Side-chain chemistry of a nanobody against a bacterial DUF4296 protein

The site on this bacterial DUF4296 domain-containing protein poses a mixed chemical problem. Its helices present phenylalanine, leucine and methionine side chains right beside charged and amide groups. A binder has to cover the oily surface without stripping water from polar groups that it cannot pair with.

Target sequence: MFQEFFLKKMLQSKGVSADQIDFFLDLIKKNPDLFQKIASEIEQKMKSEGKSEMQAAQEVMGKYKDDLAKIASK

Starting nanobody (VHH): EVQLVESGGGVVQPGRSLRLSCAASGFDFELYFMHWVRQAPGKGLEWIGNIALFGITTYNPSLKSLVTISRDDSTNTLYLQMNSLRAEDTAIYYCARSKTRRGGFDYWGKGTLVTVSS

A model of the two together, with the target as the first chain:
Amino acid sequence: MFQEFFLKKMLQSKGVSADQIDFFLDLIKKNPDLFQKIASEIEQKMKSEGKSEMQAAQEVMGKYKDDLAKIASK
Amino acid sequence: EVQLVESGGGVVQPGRSLRLSCAASGFDFELYFMHWVRQAPGKGLEWIGNIALFGITTYNPSLKSLVTISRDDSTNTLYLQMNSLRAEDTAIYYCARSKTRRGGFDYWGKGTLVTVSS
């Protein structure tokens, strides 16, 4: 399962707009290593802390928001 | 119904800081790009920046060092922090919602006036 597909499916299920999903897919293309780290940390929080997919994503993405903003500015 | 209400504007001296707020209601706030846009007297609209899901911001390069956008999804509130204000920052400041990163604003607030005056 591709990281892009997983993130896309999660955001779609929450009702996130296609444009916002495409924004994140573009960020993945610009720094795939960071998003692999993010995906791993989300999965870890879900398994070890019993958090929902979206809750874990909010916590982990929030942790890296400054790094993500730098990528988005390019 | 979608409502966006800006507040925090007023008269401020050059060099001071000001934080504007935008209270959002009637939609799922966290799922949208939220934007700040301003219009100086007699000028066109100038995009300041936006904030995406998870708090990820993008700024107009000419304003990047002067402004900070943040959001509080628990209170459905968008913020604009402006520092080192100059007379040229005098404008009506609007918050706006979009589904698209590049514009396509479907709802706007009424705006809040900021006057930077010595």
């Amino acid at each position: 399962m591709f990281q892009e597909f997983f993130l896309k499916k999660m955001l779609q299920s929450k009702g996130v707009s296609a444009d916002q999903i495409d924004f994140f897919l573009d960020l993945i293309k610009k720094n795939p290593d960071l998003f692999q780290k993010i995906a791993s940390e989300i999965e870890q929080k879900m398994k070890s802390e019993g958090k929902s997919e979206m809750q874990a994503a909010q916590e982990v993405m929030g942790k890296y928001k400054d790094d993500l903003a730098k990528i988005a500015s390019k | 119904e979608v409502q966006l209400v800006e507040s925090g504007g007023g008269v401020v001296q050059p060099g001071r800081s000001l934080r504007l707020s935008c209270a959002a209601s009637g939609f799922d706030f966290e799922l949208y790009f939220m934007h700040w846009v301003r219009q100086a007297p007699g000028k066109g609209l100038e995009w300041i920046g936006n904030i995406a899901l998870f708090g990820i911001t993008t700024y107009n390069p000419s304003l990047k060092s002067l402004v900070t956008i943040s959001r509080d999804d628990s209170t459905n509130t968008l913020y604009l922090q402006m520092n080192s204000l100059r007379a040229e920052d005098t404008a009506i400041y609007y918050c706006a919602r979009s589904k698209t990163r590049r514009g396509g604003f479907d709802y706007w607030g009424k705006g809040t006036l900021v006057t930077v005056s010595s």

The structures and binding effects described here are all computed predictions, not measurements. Residues are numbered sequentially along each chain, not by an antibody scheme. In each step a script makes substitutions in the running best, which at first is the starting nanobody. Every substitution is in the binder.

Step 1. L31D, I56L and R101Y alter all three binding loops. Leu31 in CDR1 makes a backbone hydrogen bond to target Gln20, and Ile56 in CDR2 lies against target Phe23, Phe24, Leu68 and Ala69. Arg101 in CDR3 rests on target Phe23 and hydrogen-bonds to the backbone of target Ala72. The prediction is that the trio greatly weakens binding, so it is dropped. The variant has no reliable modelled placement, and the new charge, shifted branching and lost arginine cannot be judged separately.

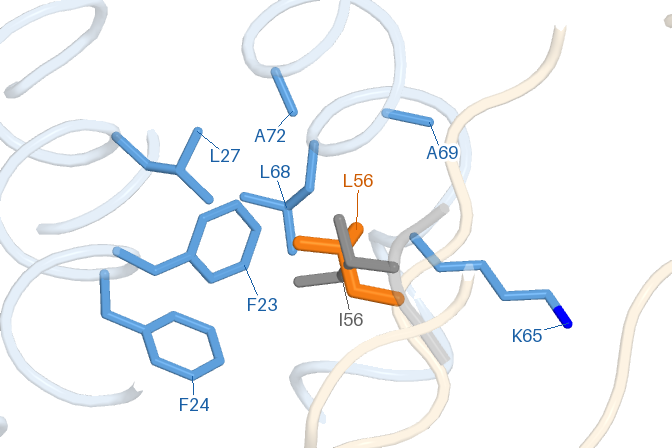
I56L near target Phe23, Phe24, Leu68 and Ala69, with the old side chain gray, the new one orange and target residues blue. The close-ups each come from a single predicted structure, whose polar contacts are dashed; the description keeps to bonds found in a majority of the models.

Step 2. L53D puts a carboxylate in CDR2, where Leu53 touches target Val16, Gln20, Phe24 and Met54 and hydrogen-bonds to that glutamine through its backbone. Following L53D, the nanobody is predicted to bind far more weakly, and leucine stays. No dependable complex emerges. Burying a charge among mostly nonpolar neighbours probably costs hydration with little in return.

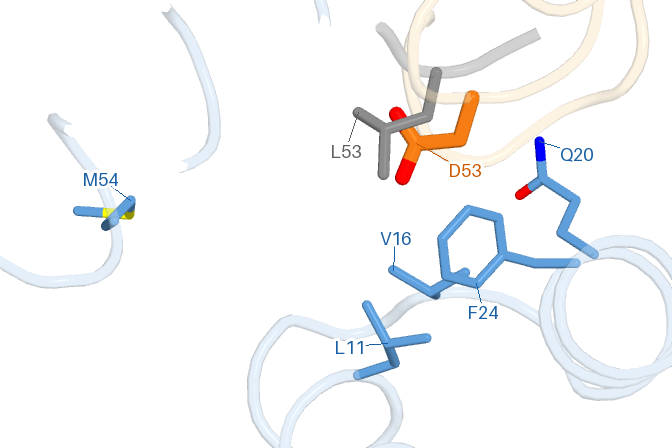
L53D with target Leu11, Val16, Gln20, Phe24 and Met54.

Step 3. F33H, F54V and R101V come together. Phe33 covers target Gln20 and Phe23, Arg101 shares that phenylalanine, and Phe54 sits among target Leu11, Phe24, Met54, Ala57, Gln58 and Met61. There is reason to expect much weaker binding, and none is kept. The new contacts are uncertain, but all three side chains shrink, which plausibly leaves hydrophobic surface uncovered.

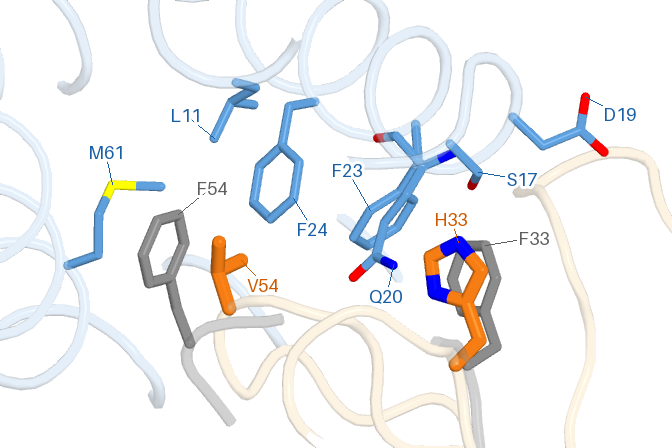
F54V and F33H, laid onto the earlier design's pose, near target Gln20, Phe23, Phe24 and Met61.

Step 4. E30H, L31W and I56F introduce three rings. Glu30 hydrogen-bonds to target Gln58, the Leu31 backbone bonds to target Gln20, and Ile56 meets target Phe23, Phe24, Leu68 and Ala69. Assessed against the target, the variant shows a large loss in predicted affinity and is set aside. It cannot be placed with confidence. Crowding is a reasonable suspicion, although the loss of the acid may also matter.

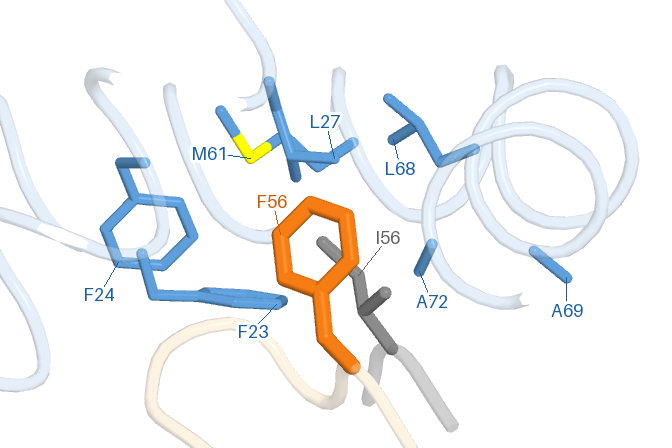
I56F with target Phe23, Phe24, Leu27, Met61 and Leu68.

Step 5. F54M changes only the residue that reaches target Leu11, Phe24, Met54, Ala57, Gln58 and Met61. For this binder, the substitution is predicted to hinder binding severely, so Phe54 remains. The methionine variant has no trustworthy bound geometry. Since methionine is also large and nonpolar, the result suggests that the flat, rigid shape of a ring matters here.

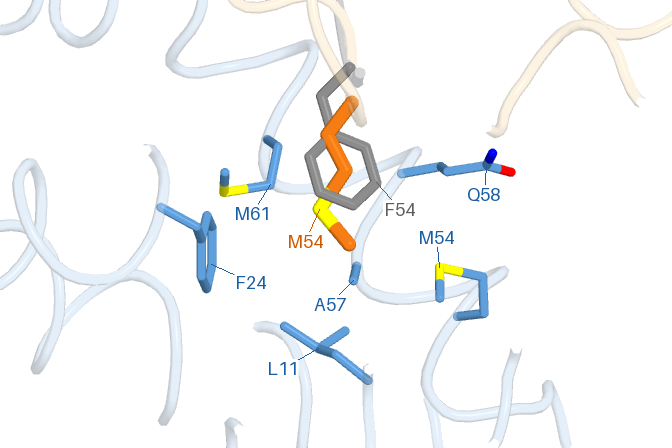
F54M among target Leu11, Phe24, Met54, Ala57, Gln58 and Met61.

Step 6. L31D, L53A and T57A replace two leucines whose backbones bond to target Gln20, along with a threonine that grazes target Ala69. Leu53 also contacts target Val16, Phe24 and Met54. The expectation is that this set weakens binding, and the running best is unchanged. No clear pose results. Alanine could leave a gap beside target Phe24, but its effect is not isolated.

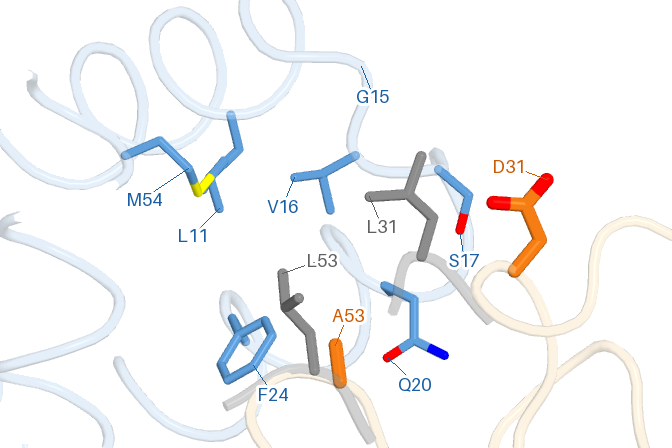
L53A and L31D with target Gly15, Val16, Gln20 and Phe24.

Step 7. Y32S, F33H and L53Q all border target Gln20. Tyr32 only brushes it, whereas Phe33 also covers target Phe23 and Leu53 also reaches target Val16, Phe24 and Met54. Following these substitutions, modelled binding is far weaker, and they are discarded. The interface is left unresolved. Polar groups might seem to suit a glutamine neighbour, but they probably serve the adjacent phenylalanines poorly.

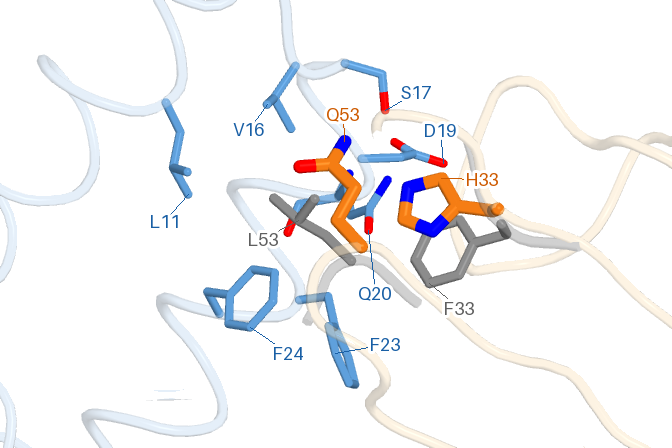
L53Q and F33H, laid onto the earlier design's pose, near target Val16, Gln20, Phe23 and Phe24.

Step 8. F54L and T58N alter the ring lying against target Leu11, Phe24 and Met61 and a threonine at the margin, near target Ala72. There is reason to expect that the pair makes binding much weaker, so neither is retained. The variant finds no convincing placement. Loss of the ring would fit step 5, though the asparagine may contribute.

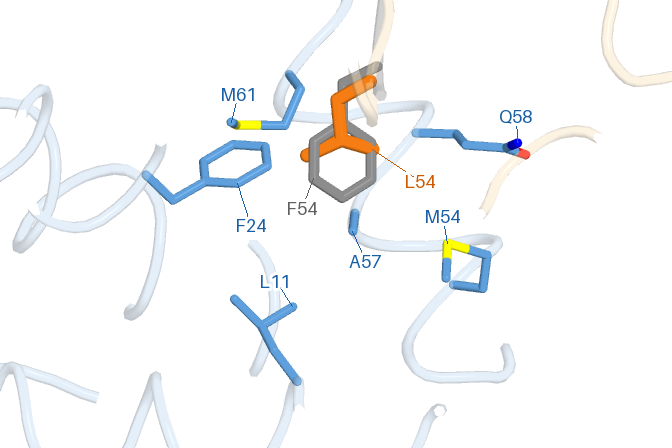
F54L with target Leu11, Phe24, Met54, Gln58 and Met61.

Step 9. L53M, F54V and R101Y change two neighbours that share target Phe24, plus the arginine that contacts target Phe23 and Ala72. Against the target, this variant has a large computed loss in affinity and goes no further. Its contacts cannot be read reliably. Valine probably fills too little of the space at binder position 54, but here, as in step 3, it has company.

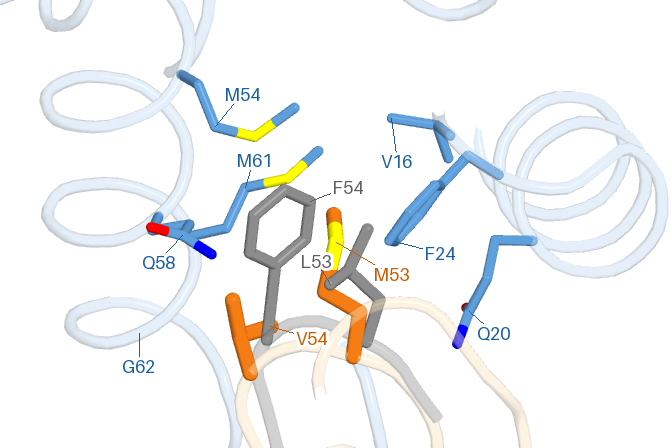
F54V and L53M with target Val16, Gln20, Phe24, Gln58 and Met61.

Step 10. Y32F removes a hydroxyl from a residue that skims target Gln20, while L53W enlarges the side chain between target Val16, Gln20, Phe24 and Met54. For this binder, the pair is predicted to hinder binding greatly, and the starting design remains the running best. No credible complex is obtained. The indole may be too bulky, although a role for the hydroxyl is not excluded.

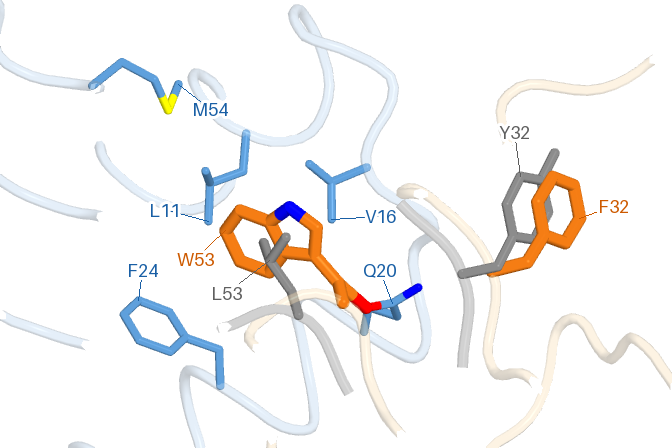
L53W and Y32F with target Leu11, Val16, Gln20, Phe24 and Met54.

Step 11. F54Y adds a hydroxyl to the ring among target Leu11, Phe24, Met54, Ala57, Gln58 and Met61. I56V trims a carbon from the side chain on target Phe23, Phe24, Leu68 and Ala69. The prediction is that the pair strengthens binding, and it becomes the running best. Tyr54 gives up target Met54 and Ala57 but keeps the rest, while Val56 keeps all four partners and adds target Lys65. Binder Glu30 trades its bond to target Gln58 for a salt bridge with target Lys14. Binder Leu31 gains target Gly15 and Val16, as binder Leu53 leaves target Val16 and Met54. The loops seem to settle differently, which may explain the gain, but neither substitution can take sole credit.

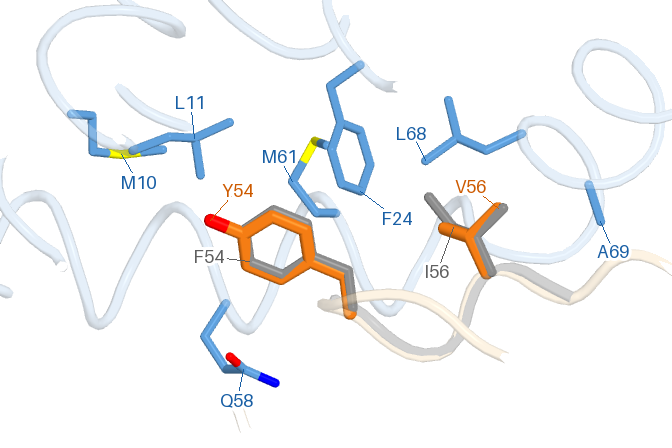
F54Y and I56V with target Leu11, Phe24, Gln58, Met61, Leu68 and Ala69.

Step 12. L53I moves the branch point of a side chain that now touches target Lys14 and Phe24, its backbone still bonded to target Gln20. Following L53I, the nanobody is expected to bind far more weakly, so the step 11 design stands. There is no reliable pose to explain so large an effect. Branching next to the backbone might strain the loop in this particular sequence.

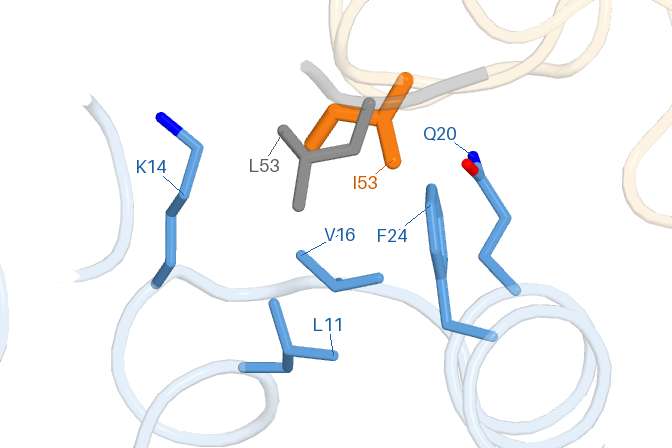
L53I with target Leu11, Lys14, Val16, Gln20 and Phe24.

Step 13. L31D, L53A and T57A are applied to the step 11 design. Here Leu31 lies along target Lys14, Gly15 and Val16, Leu53 meets target Lys14 and Phe24, and Thr57 scarcely reaches target Ala69. There is reason to expect much weaker binding, and the set is dropped. The bound arrangement is uncertain. Any attraction between the new aspartate and target Lys14 apparently fails to repay the lost nonpolar contact.

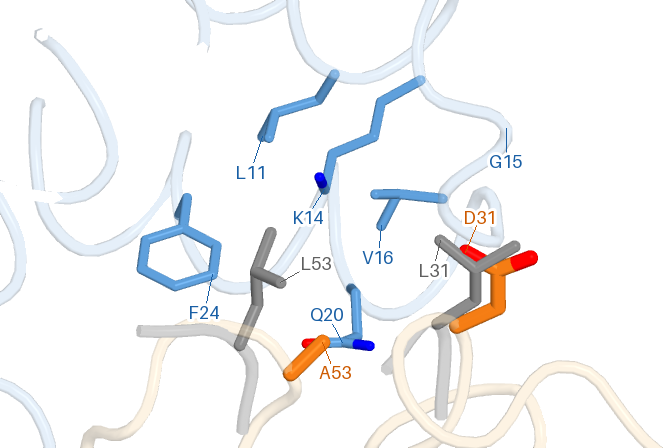
L31D and L53A, laid onto the earlier design's pose, near target Lys14, Gly15, Val16, Gln20 and Phe24.

Step 14. Y32D, F33Q and Y54S exchange three aromatics for polar side chains. Tyr32 grazes target Gln20, Phe33 spans target Asp19, Gln20 and Phe23, and Tyr54 contacts target Leu11, Phe24, Gln58 and Met61. The variant shows a large loss in predicted affinity and is not kept. It has no well-defined position on the target, plausibly because both target phenylalanines lose a ring partner at once.

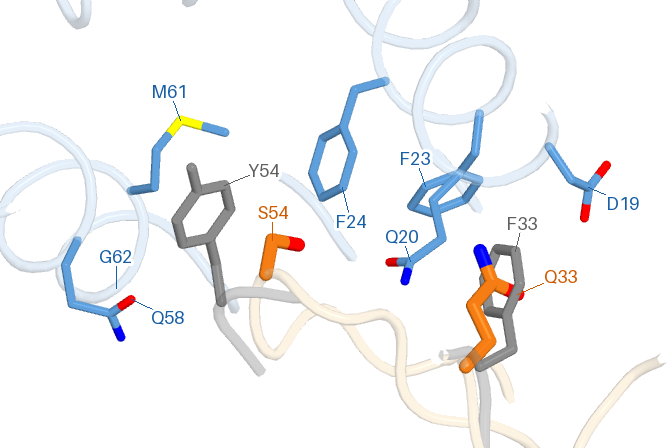
Y54S and F33Q, laid onto the earlier design's pose, near target Gln20, Phe23, Phe24 and Met61.

Step 15. L53I, T58S and T100R are made together. Leu53 touches target Lys14 and Phe24, Thr58 brushes target Ala72, and the Thr100 backbone hydrogen-bonds to target Asp19. For this binder, the combination is predicted to help binding, and all three enter the running best. Ile53 keeps leucine's partners and its backbone bond to target Gln20, and also rests against that glutamine. Ser58 stays marginal, while Arg100 lies against target Asp19. Binder Lys99 regains its contact and backbone bond with target Ser17, though binder Leu31 loses target Val16 and binder Phe33 loses target Asp19. A positive charge near the aspartate may help, but no salt bridge is modelled. Given step 12, isoleucine appears to depend on one or both of its companions.

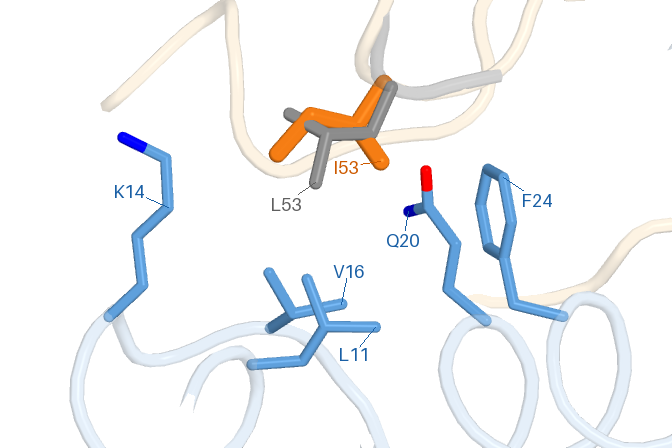
L53I beside target Leu11, Lys14, Val16, Gln20 and Phe24.

Step 16. E30Q neutralizes the acid paired with target Lys14, and Y32T shortens a residue in faint contact with target Gln20. The expectation is that the pair weakens binding, so the step 15 design is retained. Gln30 merely grazes target Met54, and Thr32 remains peripheral. A few contacts appear elsewhere, but binder Leu31, Ile53 and Tyr54 lose target Gly15, Lys14 and Leu11, respectively. The salt bridge may hold this edge of the interface together, although Y32T could share responsibility.

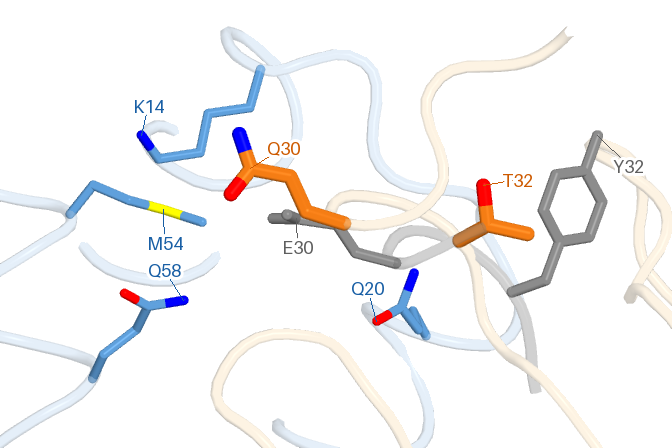
E30Q and Y32T with target Lys14, Gln20, Met54 and Gln58.

Step 17. Y54F and V56I restore two starting residues. Tyr54 contacts target Leu11, Phe24, Gln58 and Met61, and Val56 contacts target Phe23, Phe24, Lys65, Leu68 and Ala69. Following the reversal, computed binding is weaker, so tyrosine and valine stay. Phe54 recovers target Met54 and Ala57, while Ile56 loses target Lys65. Binder Glu30 and Leu31 both part from target Lys14, and binder Ala52 from target Phe24. This largely mirrors step 11 and suggests that the Tyr54 and Val56 pair helps seat CDR1 against the lysine.

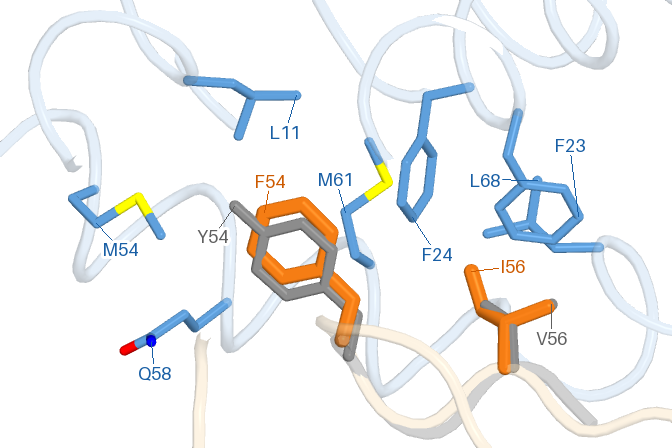
Y54F and V56I with target Leu11, Phe23, Phe24, Met54, Met61 and Leu68.

Step 18. F105Y adds a hydroxyl to a CDR3 residue that has no lasting contact with the target. There is reason to expect that it makes binding stronger, and it is carried forward. Tyr105 makes no consistent contact either, so the interface does not explain the gain. An indirect effect on the shape of CDR3 is possible.

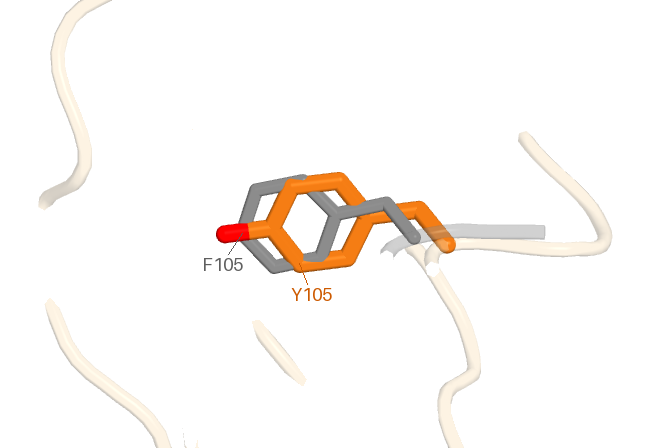
F105Y, with no target residue close enough to be drawn.

The best design overall is that of step 18, carrying L53I, F54Y, I56V, T58S, T100R and F105Y. It is predicted to bind far better than the starting nanobody, with moderate confidence in the modelled interface.

Final nanobody: EVQLVESGGGVVQPGRSLRLSCAASGFDFELYFMHWVRQAPGKGLEWIGNIAIYGVTSYNPSLKSLVTISRDDSTNTLYLQMNSLRAEDTAIYYCARSKRRRGGYDYWGKGTLVTVSS

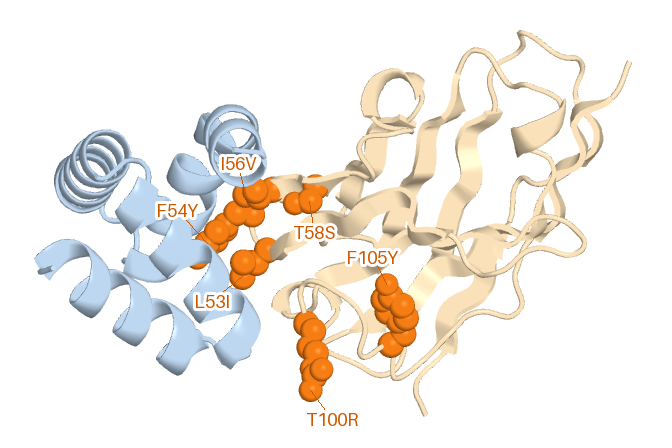
The whole final complex, with the target pale blue, the binder pale orange and side chains that differ from the start as orange spheres.

The predictions favor a closely fitted nonpolar cover over target Phe23 and Phe24, supplied by binder Phe33, Ala52 and positions 53, 54 and 56, with Arg101 alongside. Position 54 does best with an aromatic ring, preferably tyrosine paired with valine at 56. Position 53 suits a medium aliphatic side chain, with its backbone bonded to target Gln20. Leucine serves there, and isoleucine is favored only in the company of Ser58 and Arg100.

Around that core, the predictions favor complementary charges, with binder Glu30 at target Lys14 and binder Arg100 beside target Asp19, although neither is tested alone. The best design also has backbone hydrogen bonds from binder Leu31 to target Gln20 and from binder Lys99 to target Ser17, plus a tyrosine at binder position 105, outside the contact surface. The clearest things to avoid are an acid at binder position 53 and loss of the ring at 54. Polar replacements for Phe33, aspartate at 31 and bulky rings at 31, 53 or 56 also look unfavorable, but that evidence comes only from combined substitutions.